Client: The target is a 6-phosphogluconate dehydrogenase NADP-binding domain-containing protein from Pseudomonadota: MPRVAFIGLGRMGHGMAGRYLDAGFTVTLWNRSKAKAEDLIARGATWATSPEDAAIDADAVVTMVADDGASRAVWLGPKGAAKTAKAGTIAIECSTVSYDHVREMGRELNARGLIYVDCP
The starting minibinder is: MAEVVVTARVLLPLSKKQKAKLRLLIRLIKVGFGLKSVIGVKLDEDGDWYILFFSDDEDDKEDEVIEIIMS

The two are predicted to dock like this:
Amino acid sequence: MPRVAFIGLGRMGHGMAGRYLDAGFTVTLWNRSKAKAEDLIARGATWATSPEDAAIDADAVVTMVADDGASRAVWLGPKGAAKTAKAGTIAIECSTVSYDHVREMGRELNARGLIYVDCP
Amino acid sequence: MAEVVVTARVLLPLSKKQKAKLRLLIRLIKVGFGLKSVIGVKLDEDGDWYILFFSDDEDDKEDEVIEIIMS
């Protein structure tokens, strides 16, 4: 079963991660607050210490974060998922972010070989 | 008739060897959003593919859409 790194556990993100677990995916979680992950961890998800750590060996990285800045931080920040996600990894942006942000992220992540998808 | 349609925009041209990646992408969106079918695909003027998903158990065009994108 594919390995999914899920980054961002607000109300919608928590629900999405839960559906991946229900479908039998291997799920690794990161959120700024670990407390929101505790019930999902009890259901078999793995906790990561950073987006960078979550992306190790992931087949896909899915982000559901608050805004452009949070999105850039979890992808391209000092501990961002792009540091470890291998070329060919699917990168699904589910966050509500600006059009300019999506185009900029697409250019930067595609240059790293990631398959960036905007899915708001 | 309150249906949910989610549009996934793929921001790069997929190579022919990435068919399995596209199938995984579609599965991830279906599962994550609770969607049941792919109902269509569009290519915009920037070269981005838009895949159209639907919440109902309609005639799923996933295989057809994959072949269109990979052609």
């Amino acid at each position: 079963m594919p390995r999914v790194a899920f980054i961002g556990l607000g109300r919608m993100g928590h629900g999405m991660a839960g559906r991946y677990l229900d479908a039998g995916f291997t799920v690794t979680l990161w959120n700024r607050s670990k407390a929101k992950a505790e019930d999902l961890i009890a259901r078999g998800a793995t906790w990561a210490t950073s987006p960078e750590d979550a992306a190790i060996d992931a087949d896909a990285v899915v982000t559901m974060v608050a805004d452009d800045g949070a999105s850039r931080a979890v992808w391209l920040g000092p501990k961002g998922a792009a540091k470890t996600a291998k070329a060919g990894t699917i990168a699904i942006e589910c966050s509500t972010v600006s059009y300019d942000h999506v185009r900029e992220m697409g250019r930067e992540l595609n240059a790293r070989g990631l398959i960036y998808v905007d899915c708001p | 008739m309150a249906e949910v349609v989610v549009t996934a925009r793929v921001l790069l041209p997929l190579s022919k060897k990435q068919k399995a990646k596209l199938r995984l992408l579609i599965r991830l969106i279906k599962v994550g959003f609770g969607l049941k079918s792919v109902i269509g695909v569009k290519l915009d003027e920037d070269g981005d593919w838009y895949i159209l998903f639907f919440s109902d158990d309609e005639d799923d065009k996933e295989d057809e859409v994959i072949e269109i994108i990979m052609s």

Consultant: All structures and outcomes here are computed, and none is confirmed by experiment.

Client: Would G32→V/S55→D likely weaken the binder's hold?

Consultant: G32, in the binder's first helix, hydrogen-bonds through its backbone to target R19; S55 has no steady contact. Yes, the predicted hold is far weaker. V32 keeps that bond and adds target M16 and Y20, while binder F33 loses M16 and C94. Neither substitution can be singled out.

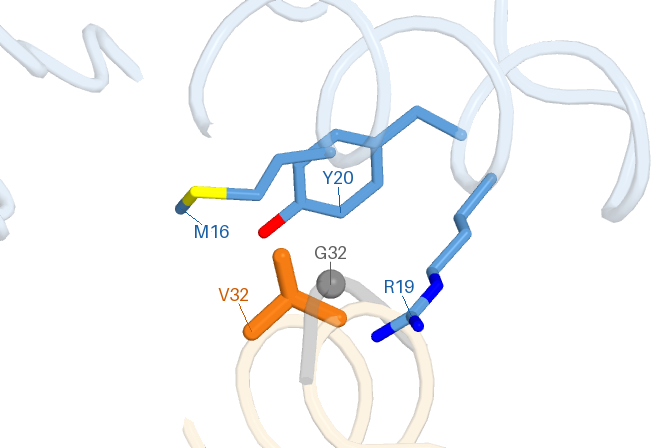
G32→V beside target M16, R19 and Y20, with the old side chain gray, the new orange and target residues blue. Here and below, any dashes link polar atoms that lie close in one sampled model; the text counts only contacts that most of the models share.

Client: Does L24→I/I29→F gain or lose affinity?

Consultant: In the same helix, L24 touches target P2 and I90, and I29 touches C119. The mutant gains predicted affinity and becomes the baseline. I24 keeps only I90, but F29 reaches I92, V117 and C119. The ring may fill this hydrophobic patch better, though the substitutions share the credit.

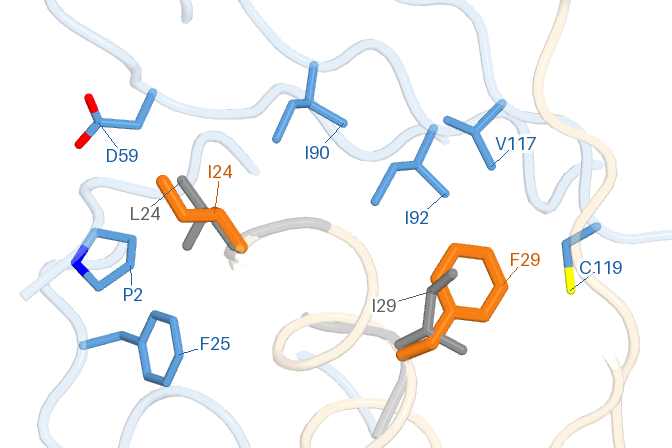
L24→I/I29→F with target P2, I90, I92, V117 and C119.

Client: Does R9→P/L12→F raise, lower or preserve binding?

Consultant: R9, on the binder's first strand, lies against target Y99, D118 and P120, with a backbone hydrogen bond and a salt bridge to D118. L12 grazes target N110. Predicted binding falls sharply. The binder shifts, and neither new residue holds a contact. Proline lacks a backbone NH, which may disrupt strand pairing.

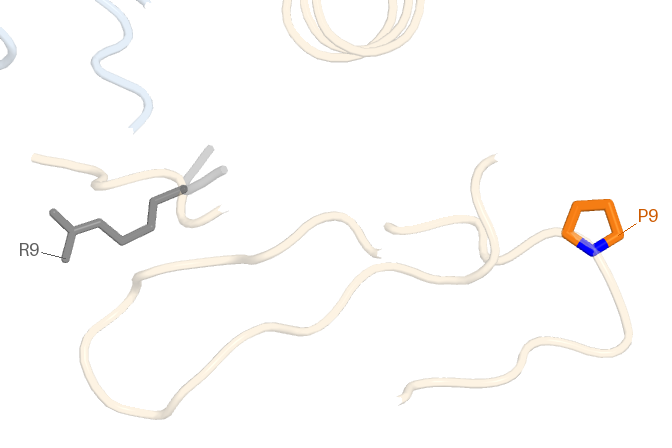
R9→P, with the old binder overlaid on the new pose.

Client: Is G32→D/D48→Q likely to compromise the hold?

Consultant: G32 bonds to target R19, and binder D48 forms a salt bridge with target R103. Yes, severely: the prediction finds no reliable placement. Removing the bridge or putting a charge near the target's hydrophobic M16 could be responsible.

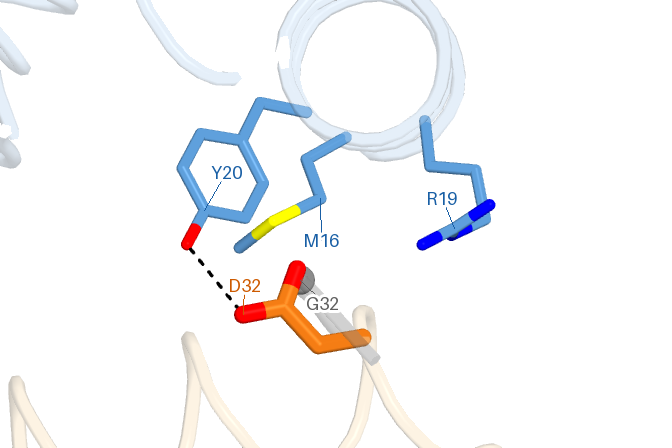
G32→D near target M16, R19 and Y20.

Client: How does affinity fare with R9→S/K21→M?

Consultant: R9 engages target Y99, D118 and P120; binder K21 rests on G88 and I115 and hydrogen-bonds to the G88 backbone. Predicted affinity drops steeply, and the docking is uncertain. Serine lacks arginine's reach and methionine lacks lysine's amine, so either may matter.

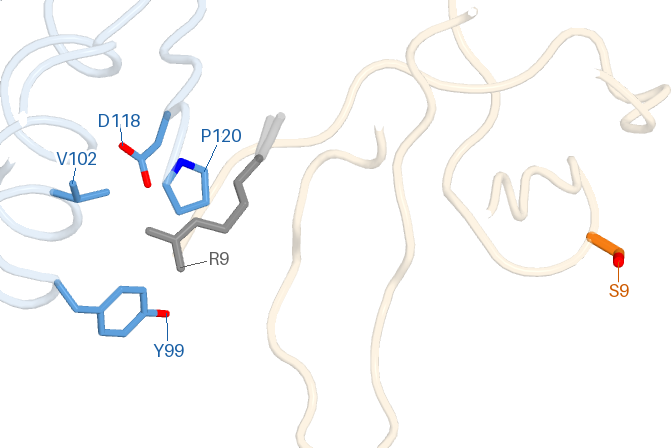
R9→S overlaid on the earlier pose, with target Y99, V102, D118 and P120.

Client: What does F33→H/G34→A do to binding?

Consultant: Binder F33 sits against target M16 and C119, and G34 brushes R19. Modelled binding is much lower, with no dependable pose. Histidine may be too polar for these sulfur-containing neighbors, or alanine may restrict the loop after the helix.

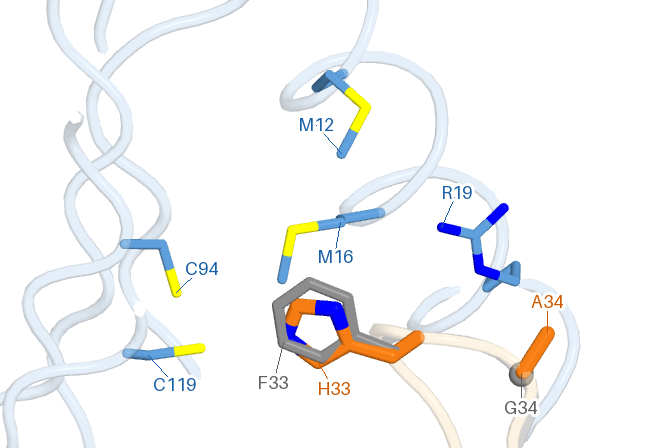
F33→H/G34→A with target M12, M16, R19, C94 and C119.

Client: Would A8→E/F33→Y loosen the hold?

Consultant: Binder A8 skims target V117 and D118, while F33 touches M16 and C119. Yes, the expected hold is far looser, and no convincing complex emerges. Tyrosine's hydroxyl may suit this nonpolar site poorly, and glutamate could repel D118.

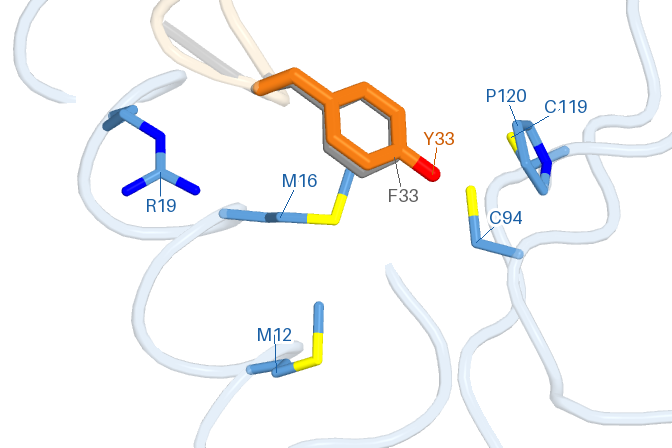
F33→Y with target M12, M16, C94 and C119.

Client: Is affinity gained or lost with L11→E/D44→A?

Consultant: Binder L11 touches target G106 and N110 and pairs backbones with Y116; D44 only grazes Y99. Much of the predicted affinity is lost. The binder moves, neither new residue keeps a contact, and R9 leaves target D118. A charge replacing the well-packed leucine is the likelier cause.

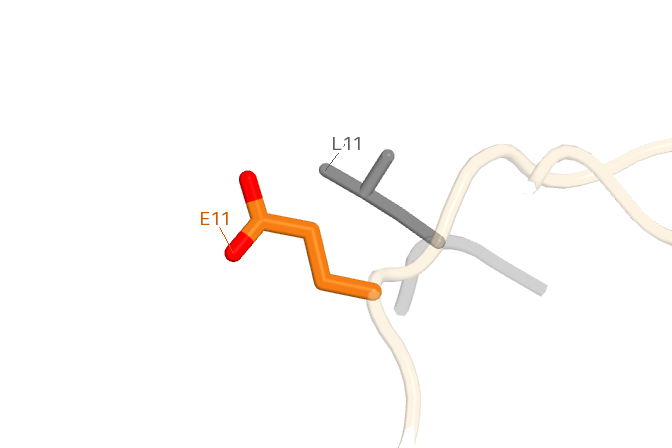
L11→E, with the old binder overlaid on the new pose.

Client: Which way does T7→I/L12→G move binding?

Consultant: Binder T7 lightly touches target D118, C119 and P120, and L12 brushes N110. Predicted binding rises, making this the baseline. I7 settles against P120. G12 has no steady contact, but neighboring L11 gains target V102, R103 and a backbone hydrogen bond to N110. Better nonpolar packing, a more flexible loop or both may help.

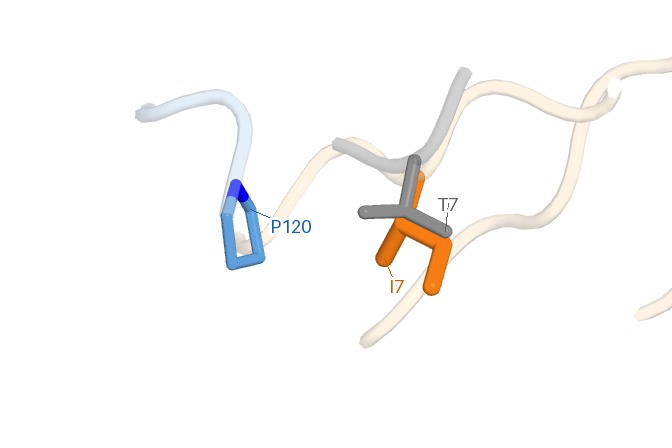
T7→I beside target P120.

Client: Would the hold suffer with L28→G/F33→L?

Consultant: Binder L28 nestles among target Y20, F25, A60, I90 and I92, with a backbone bond to Y20. F33 now touches M12, M16, C94 and C119. Yes, the predicted hold suffers greatly, and the placement is unreliable. Glycine probably empties a hydrophobic pocket and may destabilize the helix.

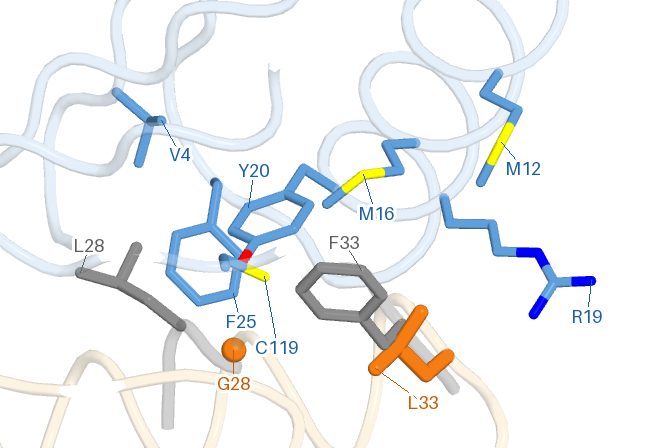
L28→G/F33→L with target M12, M16, Y20, F25 and C119.

Client: Does F33→L/K42→E gain or lose affinity?

Consultant: F33 has the contacts just described, and binder K42 has no steady partner. Neither; predicted affinity is roughly conserved, and the baseline stays. L33 retains only target M16, and E42 stays clear. Leucine seems adequate here, which points to L28→G in the previous mutant.

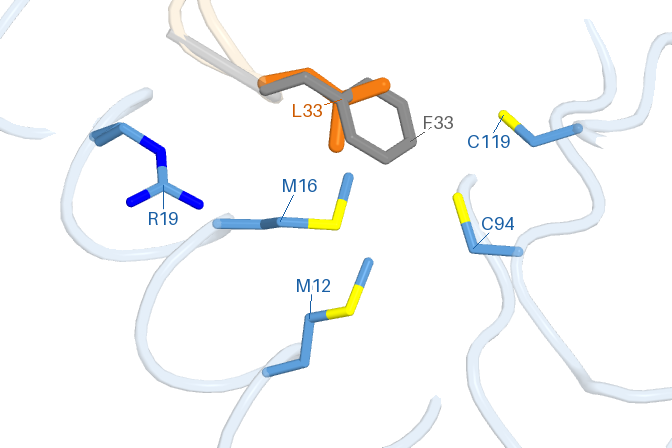
F33→L with target M12, M16, C94 and C119.

Client: Does G32→V/F54→S raise, lower or preserve binding?

Consultant: G32 bonds to target R19, while binder F54 has no lasting contact. Computed binding is about the same. V32 keeps the bond and adds target M16 and Y20; S54 stays clear. Valine fits this baseline, so the first mutant's loss may reflect S55→D or its different background.

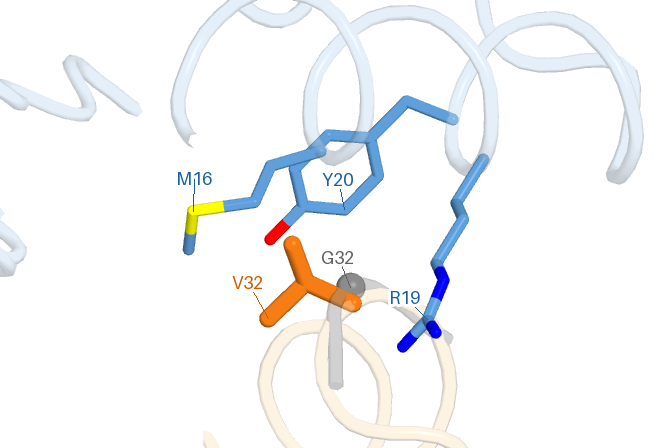
G32→V with target M16, R19 and Y20.

Client: Would M1→G/I68→K compromise the hold?

Consultant: Neither binder residue steadily touches the target. Unlikely; the predicted hold hardly changes. Both replacements also stay off the interface, which probably explains it, although binder R27 picks up the target's own M1.

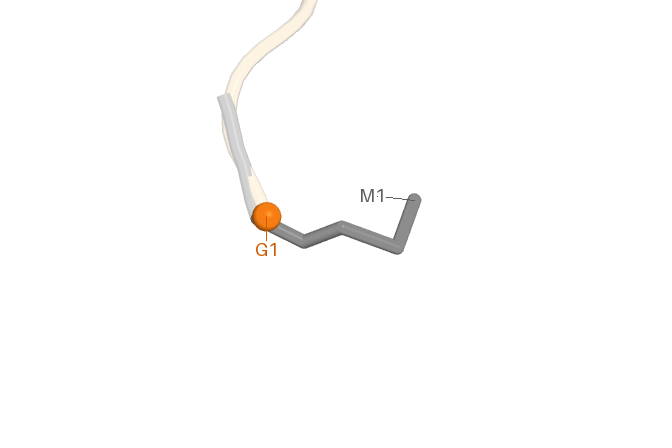
M1→G, with no target residue close enough to draw.

Client: How does I24→L/G32→V compare with the baseline in affinity?

Consultant: I24 touches target P2 and I90, and G32 bonds to R19. Predicted affinity is essentially level. L24 has the same partners, and V32 again adds M16 and Y20. Either leucine or isoleucine appears to serve at binder position 24.

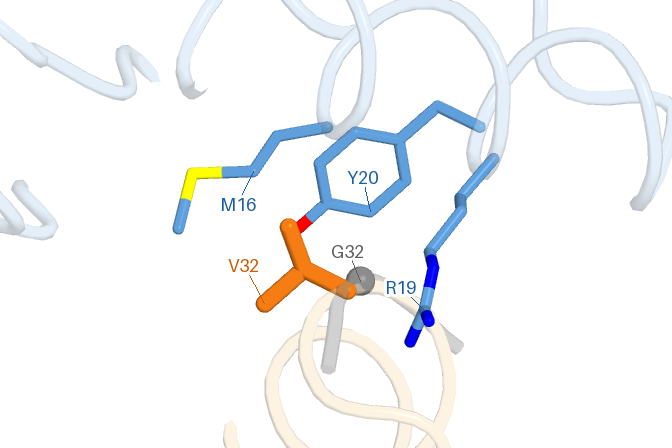
G32→V alongside target M16, R19 and Y20.

Client: What happens to binding with R9→I/F29→L?

Consultant: R9 engages target Y99, D118 and P120, and F29 covers I92, V117 and C119. Predicted binding falls a long way. The binder repositions, I9 has no steady contact, and L29 keeps only I92. Replacing R9 again accompanies a large loss, suggesting it helps seat the strand, though it never changes alone.

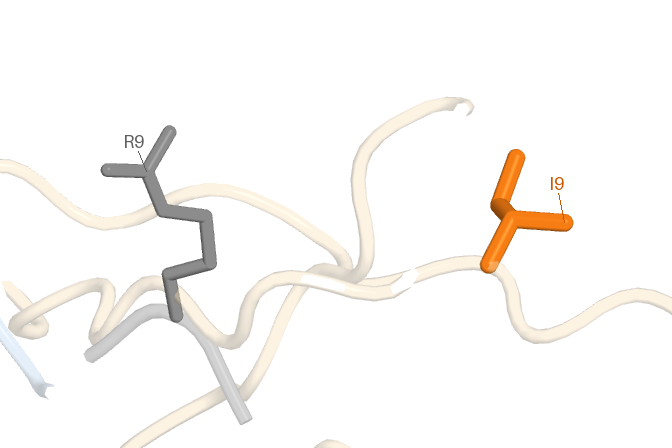
R9→I, with the old binder overlaid on the new pose.

Client: Is F29→V/G32→V likely to weaken the hold?

Consultant: F29 covers target I92, V117 and C119, and G32 bonds to R19. Unlikely; the modelled hold stays about the same. V29 keeps only C119, while V32 adds M16 and Y20, possibly compensating. Binder R9 loses its D118 salt bridge but hydrogen-bonds to Y99, so that bridge seems dispensable here.

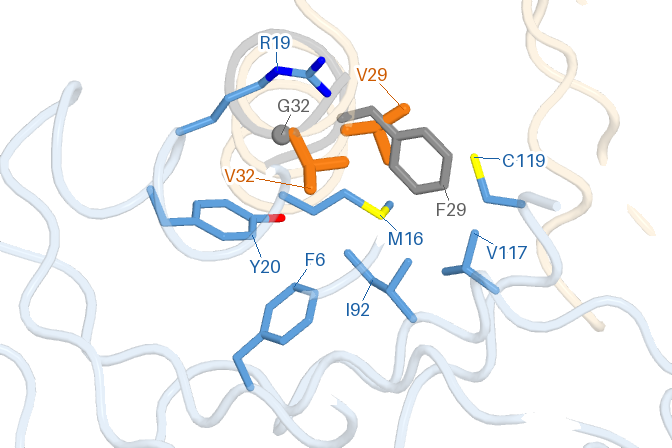
F29→V/G32→V with target M16, R19, Y20, I92, V117 and C119.

Client: Which design is best overall?

Consultant: The baseline carrying T7→I/L12→G/L24→I/I29→F, with a confidently modelled interface and far better predicted binding than the start: MAEVVVIARVLGPLSKKQKAKLRILIRLFKVGFGLKSVIGVKLDEDGDWYILFFSDDEDDKEDEVIEIIMS

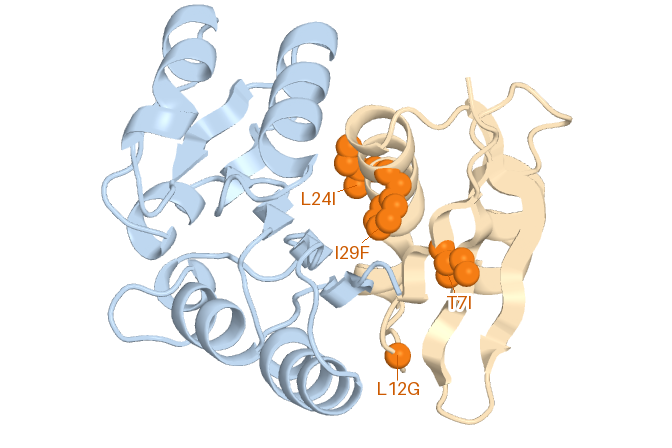
The final complex, with the target pale blue, the binder pale orange and side chains that differ from the start as orange spheres.

Client: What does this target want from a binder?

Consultant: The predictions favor a hydrophobic helix face beside a strand that pairs with the target's backbone. On the helix, they favor leucine at 28 for the pocket of target Y20, F25, I90 and I92, and a nonpolar residue at 33, phenylalanine or leucine, against M16. Position 24 accepts leucine or isoleucine, and 32 glycine or, in the final background, valine. Phenylalanine at 29 covers the most, though valine serves alongside V32.

Along the strand and its loop, they favor arginine at 9 against target D118 and leucine at 11 against Y116, with isoleucine at 7 and glycine at 12 helping as a pair. Binder K21 and D48 are worth keeping for their contacts with target I115 and R103.

The predictions discourage replacing R9, stripping the side chain from 28, charging 11 or 32, and putting polar rings at 33. Each warning comes from paired substitutions, so blame on any one remains an inference.